Mutations in a minibinder against a bacterial HAD family hydrolase

The target is a HAD family hydrolase from bacteria: MRLPYKAVLFDWAYTLVDLVHEDDRAAFVRLTEFLREKEIELPEFDVLFGAYQELFYGLINDSRQTHREACFETVLRHLFFQYGIRIKDRTSWREILTVYYEVIHGVRTVYPDAVETLKAMRDAGMRMGVISNTTNPEFIKDAERHRTGLDQYFEFSLYSSSTPYRKPHPSIFNAAIARLQMNACDILFVGDNLEMDVAGPQGVGISAAWLNRKGSNLTGGIVPDYQISSLSELLQVEPLKV

The starting minibinder: QPVSDLFDGPPDDEPHIVYVNRIENFIRLFQLQAKKAKENGKDPSEYEKNAAELKKKLIDTKKAFGMI

The two are predicted to dock like this:
Amino acid sequence: MRLPYKAVLFDWAYTLVDLVHEDDRAAFVRLTEFLREKEIELPEFDVLFGAYQELFYGLINDSRQTHREACFETVLRHLFFQYGIRIKDRTSWREILTVYYEVIHGVRTVYPDAVETLKAMRDAGMRMGVISNTTNPEFIKDAERHRTGLDQYFEFSLYSSSTPYRKPHPSIFNAAIARLQMNACDILFVGDNLEMDVAGPQGVGISAAWLNRKGSNLTGGIVPDYQISSLSELLQVEPLKV
Amino acid sequence: QPVSDLFDGPPDDEPHIVYVNRIENFIRLFQLQAKKAKENGKDPSEYEKNAAELKKKLIDTKKAFGMI
């Protein structure tokens, strides 16, 4: 492997892990069943679920303009406040969120080329990290990373739910640079989204490899430093001549 | 119950930035609800009161964490 970088940062969804369709109604049904088993009084399901949808998707729409993440935990805590839902001492927010996300996440599939590539990069002494836009709490994403067996490859993960701003805002990339304590020019970002994973990191001097698994066309005038169709192509890339 | 009572410090070794982000996002939710109430001819004042209370909490929290 001959990449001219000291570190590689990865996107998570559709780069390393293939996500399954998420059913938030089913997850909310399971959540309310759990809360009732704990003897927590709830409003009628359709009232609570409807209020959740209005707030959460309102925040998601707002996030497109502000680059501030729509944090699911905050929405749920906000709903509990508004409806006077009292958590008893033996029930924790960690438990509540775990019940919800066990349904949401279901089964995750690690792309076969992710494991091959991460092993080769680790063996070559590459420092590696994750930057992911997610509405999920950090501990939920950490558990997902652990279950996939990929946790061993990364020295850190930055999640937009735990930072002031999401990709493509420069602050999340600058936080990664600060964690690595190296020049931006020594870092490669790898991801599948042109705006978030190519233009975003390029805006702070990080080189970008666009992972184009589907053979999509370039859009928005965005020009990646590398274009690859699989992660294993990173192992075959020769340094570009300047 | 005052909304600021929900924020008695970060739980379980939660990072300061994560905790601050939760306060900020709570404020955003009240602001969006206030906006929607105004658009629908409804009274936004409870949402605006809760947002203002949390804005004070946010400043105090950031000072306590050395962020400002």

All the structures and binding outcomes described here are computed predictions, and none has been measured.

Candidate 1. The starting design is the current lead, and Y47D replaces a tyrosine on its third helix that only grazes target Q82. Predicted binding is essentially unchanged. The aspartate finds no steady partner, and hydrogen bonds from binder Q1 to target R86 and binder Q33 to target Q82 drop out, apparently at little cost. The mutation is not kept.

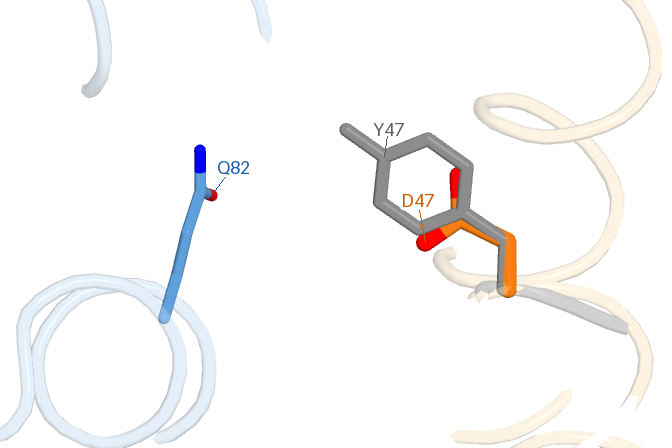
Y47D near target Q82, with the old side chain in gray, the new one in orange and target residues in blue. The close-ups each come from a single predicted structure, whose polar contacts are dashed; the discussion ignores those that don't recur across predictions.

Candidate 2. On the binder's second helix, E24 forms a salt bridge with target R68, and E24N removes its charge. This is predicted to neither strengthen nor weaken binding, so E24 stays. Asparagine only brushes R68, which suggests that the glutamate's bridge contributes little overall.

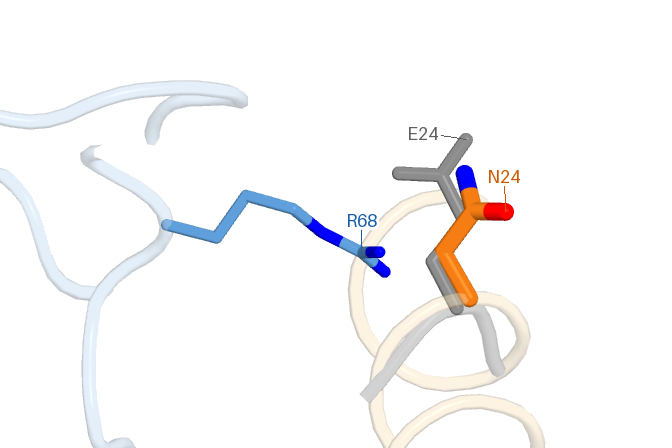
E24N beside target R68.

Candidate 3. Y47Q puts a neutral amide in place of the tyrosine skimming target Q82. The prediction is level with the current lead, which stands. Like aspartate, glutamine makes no lasting target contact, so this position seems peripheral.

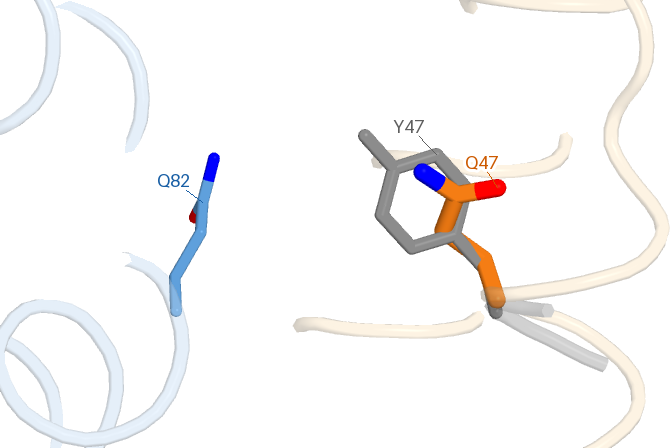
Y47Q shown with target Q82.

Candidate 4. F30V shrinks a second-helix residue whose ring rests against target H78 and F81. Modelled binding holds steady, and F30 is retained. Valine scarcely reaches H78, but binder Q33 now leans on that histidine and binder N21 on target P164, perhaps making up for the missing ring.

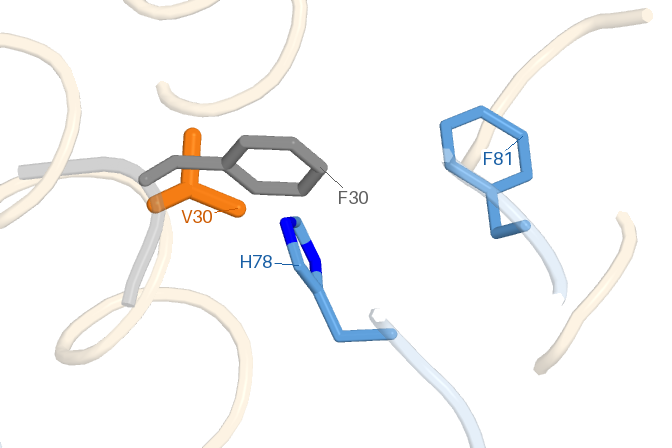
F30V with target H78 and F81.

Candidate 5. Binder L29, on the second helix, nestles among target L59, T74, V75 and H78. L29H is predicted to weaken binding severely and is rejected. Histidine touches the same residues plus target L55, while binder Q33 loses its contact with L55. The likely trouble is a rigid, polar ring in a largely hydrophobic pocket, shedding water without gaining hydrogen bonds.

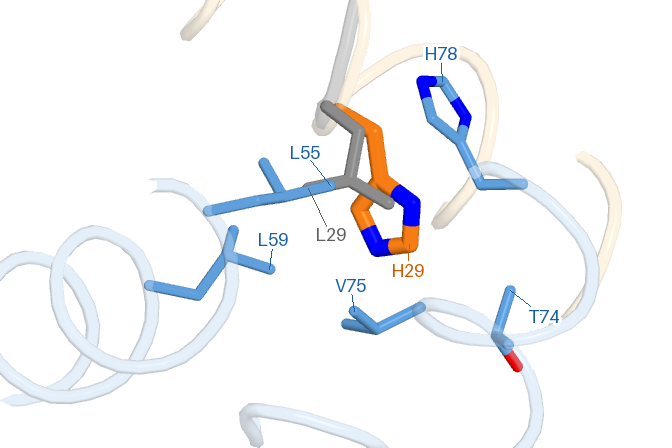
L29H among target L55, L59, T74, V75 and H78.

Candidate 6. V18E introduces a charge early in the second helix, where valine lies against target S162. There is no appreciable change in predicted binding, and V18 remains. Glutamate preserves the S162 contact but comes near the like charge of target E138, a repulsion that solvent may soften.

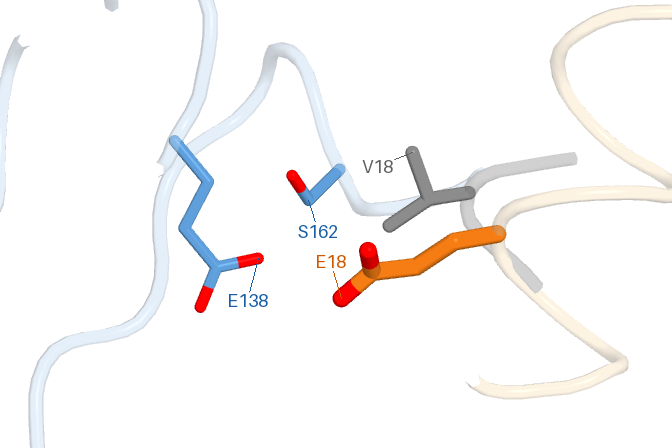
V18E near target E138 and S162.

Candidate 7. N21Q lengthens a second-helix amide that hydrogen-bonds to the backbone of target S162 and T163. Binding is expected to stay about the same, so the current lead holds. Glutamine keeps the bond to T163 but not to S162, suggesting some latitude in how an amide meets this loop.

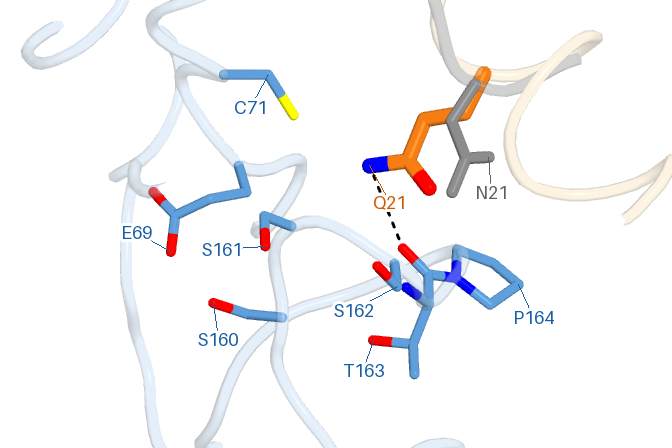
N21Q with target E69, C71 and the loop from S160 to P164.

Candidate 8. E24D shortens the acid that pairs with target R68 by a methylene. It is predicted to strengthen binding, and this candidate becomes the current lead. Aspartate retains the salt bridge and also packs against R68. Binder R22 gains a salt bridge to target E73 and contact with T74, and binder I17 reaches target T163, although some contacts lapse, including binder Q1's hydrogen bond to target R86. The shorter, less flexible acid may let the helix seat more snugly.

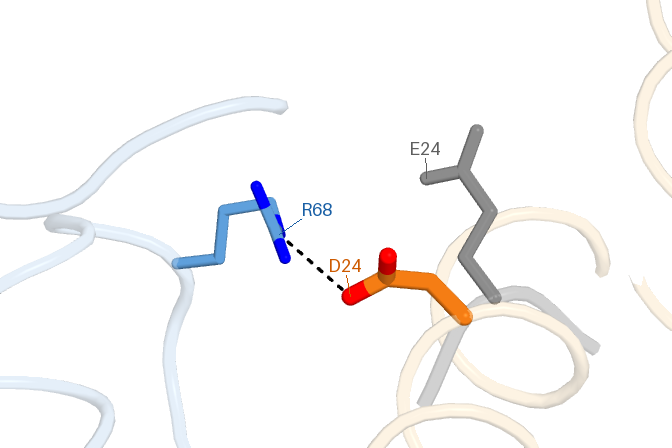
E24D beside target R68.

Candidate 9. Q1N shortens the binder's N-terminal residue, which now only skims target F81 and R86. Predicted binding is unaffected, and the mutation is set aside. Asparagine makes the same faint contacts, as one might expect of a loosely held chain end.

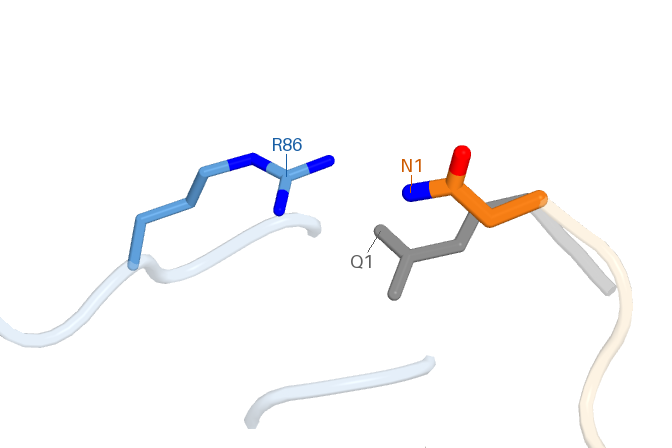
Q1N near target R86.

Candidate 10. N25Q extends a second-helix residue that hydrogen-bonds to the backbone of target E69 and C71 and lies against L59, C71 and T74. The candidate matches the current lead in predicted binding and does not replace it. Glutamine gives up the L59 contact but preserves the backbone bonds, which may be what matters here.

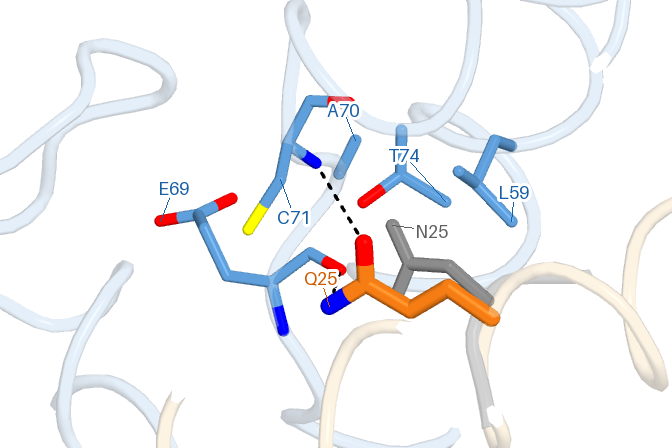
N25Q among target L59, E69, A70, C71 and T74.

Candidate 11. L29V puts a smaller, beta-branched side chain where the current lead's leucine contacts target L55, L59, V75 and H78. The mutation is predicted to diminish binding and is dropped. Valine no longer reaches V75, and binder I17 and N21 lose their interactions with target T163. Despite some gains elsewhere, the pocket is probably underfilled, so hydrophobicity alone seems insufficient.

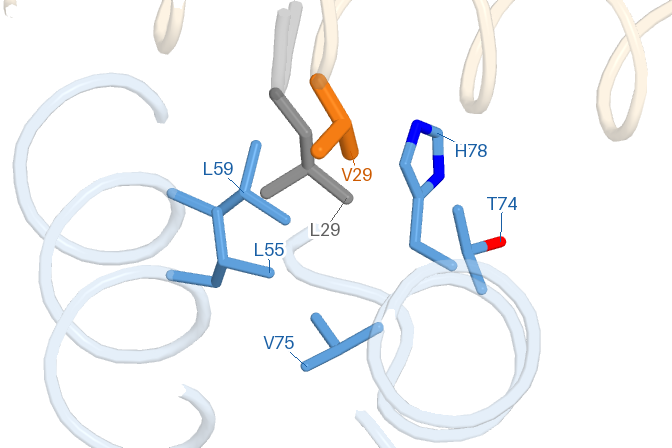
L29V with target L55, L59, T74, V75 and H78.

Candidate 12. Binder R28, on the second helix, forms a salt bridge with target D62, hydrogen-bonds to the backbone of target R68 and E69, and lies against L59 and the like-charged R68. R28L is predicted to weaken binding, so arginine stays. Leucine touches target L59 and D62 but cannot make those polar interactions, and binder N25 also loses its bond to E69. The arginine's network appears to outweigh any repulsion from R68.

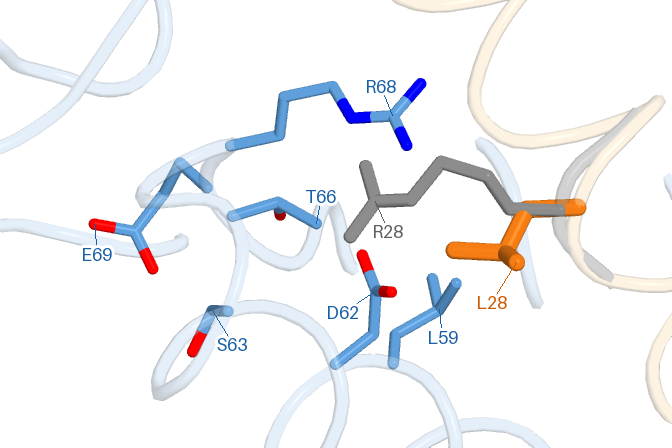
R28L among target L59, D62, S63, T66, R68 and E69.

Candidate 13. L29F brings an aromatic ring into the leucine's site between target L55, L59, V75 and H78. This is predicted to diminish binding sharply, and L29 is retained. Phenylalanine trades L55 for target T74, while binder I17 loses contact with target T163 and P164, and binder R22 with target R77. The ring may be too bulky, disturbing how the rest of the helix lies.

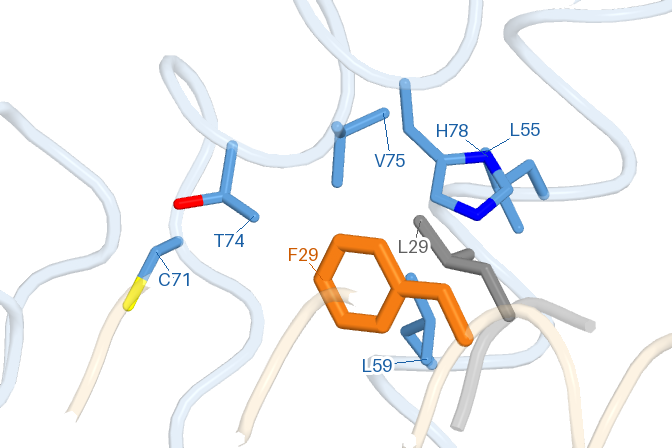
L29F amid target L55, L59, C71, T74, V75 and H78.

Candidate 14. P10V replaces a proline with no steady target contact, in the loop between the binder's first and second helices. The mutation is predicted to boost binding and joins E24D in the current lead. Valine itself only grazes target R77, but the backbone of binder L6 gains a hydrogen bond to that arginine, and binder Q1 and D5 replace V3 against target F81. The benefit is plausibly indirect, with the loss of proline's constraint letting the N-terminal segment resettle.

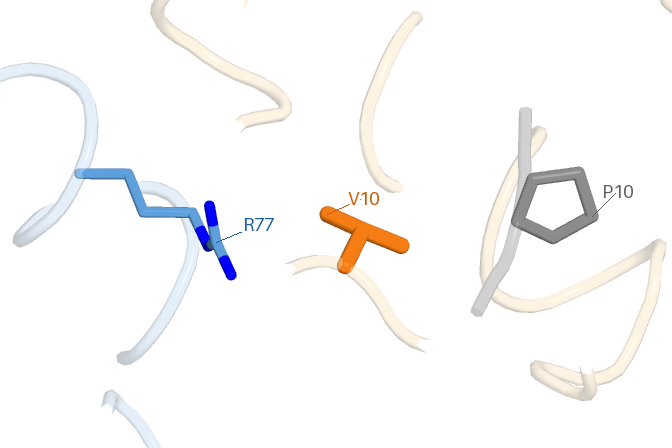
P10V near target R77, with the old binder laid onto the new pose.

Candidate 15. F7D swaps a first-helix phenylalanine, in light contact with target R77, for an acid. It is predicted to weaken binding and is not carried forward. Aspartate finds no stable partner, and the backbones of binder L6 and D8 lose their hydrogen bonds to R77, even though D8 gains a salt bridge to it. The ring may help hold this segment in shape for those backbone bonds.

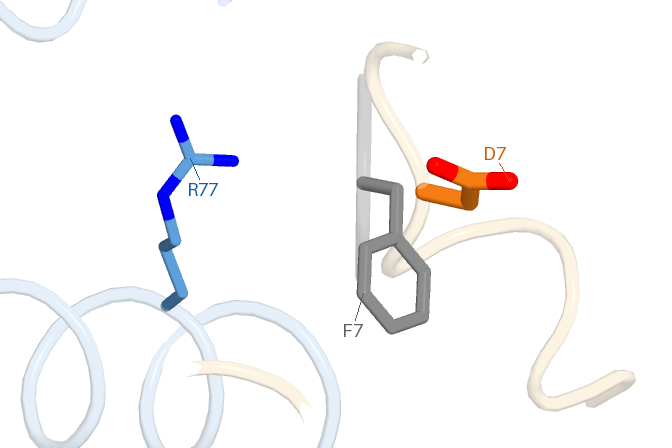
F7D shown with target R77.

Candidate 16. L32H places a polar ring where a second-helix leucine rests on target G58 and L59. Computed binding hardly moves, leaving the current lead in place. Histidine only brushes target E54 and G58, while binder R28 picks up a hydrogen bond to target S63. Position 32 probably lies nearer the rim than position 29, making polarity easier to accept.

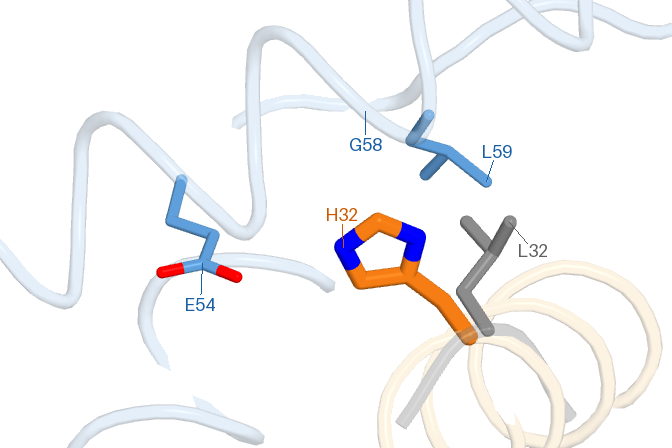
L32H beside target E54, G58 and L59.

Candidate 17. D8N neutralizes a binder loop residue whose backbone hydrogen-bonds to target R77. No real shift in binding is predicted, and D8 stays. Asparagine keeps that bond, consistent with an interaction that needs no side-chain charge.

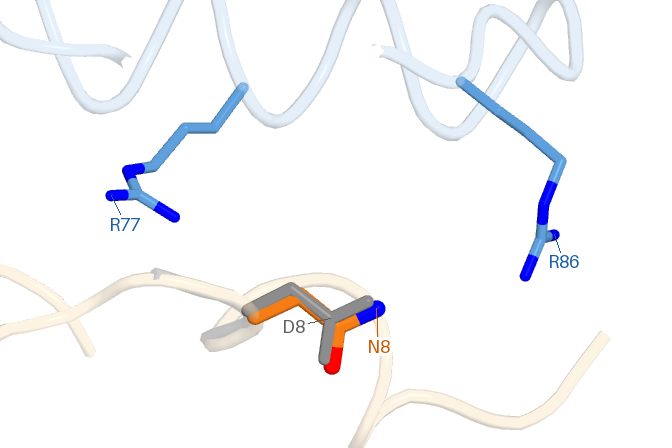
D8N with target R77 and R86.

Candidate 18. Q33E adds a charge to a second-helix residue that touches target L55 and hydrogen-bonds to H78 and Q82. Binding is predicted to be much the same, so the mutation is not adopted. Glutamate preserves these interactions and also packs against H78 and Q82. Binder R22 and N25 gain interactions with target T74, but the added contacts bring no evident advantage.

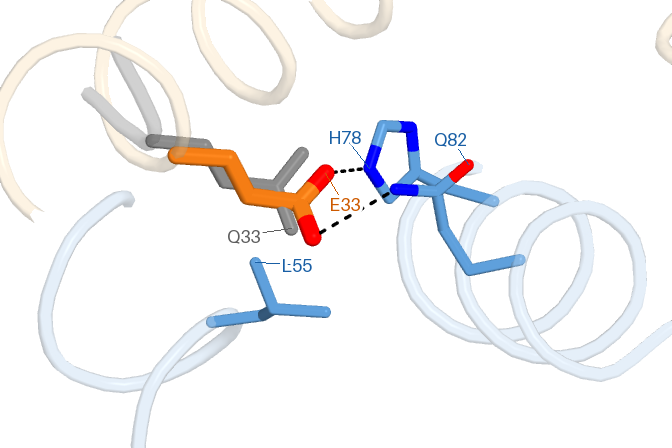
Q33E among target L55, H78 and Q82.

The best design is candidate 14, which carries E24D and P10V, has a confidently modelled interface and is predicted to bind far more strongly than the start: QPVSDLFDGVPDDEPHIVYVNRIDNFIRLFQLQAKKAKENGKDPSEYEKNAAELKKKLIDTKKAFGMI

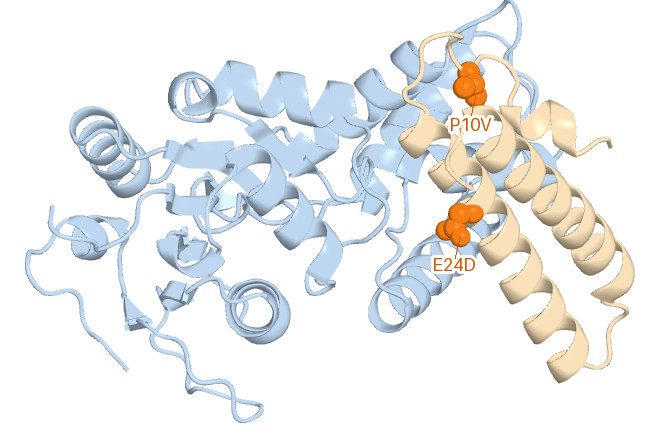
The final complex, with the target in pale blue, the binder in pale orange and the side chains changed by E24D and P10V as orange spheres.

The predictions favor a binder whose second helix carries the interface, with leucine at position 29 filling the pocket formed by target L55, L59, V75 and H78. Around it they favor arginine at 28 for target D62 and the nearby backbone, and aspartate over glutamate or asparagine at 24 for target R68. Amides of either length suit binder positions 21 and 25, where they bond to the backbone of target loops. Binder I17, F26 and K36 also make contacts, but their preferences are untested.

Ahead of that helix, the predictions favor valine over proline at binder position 10 and phenylalanine over aspartate at 7, apparently to present the binder's backbone to target R77. Binder positions 1, 8, 18, 30, 32, 33 and 47 tolerate the mutations tried without benefiting. The changes to avoid, all predicted to weaken binding, are a smaller, bulkier or more polar residue at 29, a purely hydrophobic replacement for R28, and an acid in place of F7.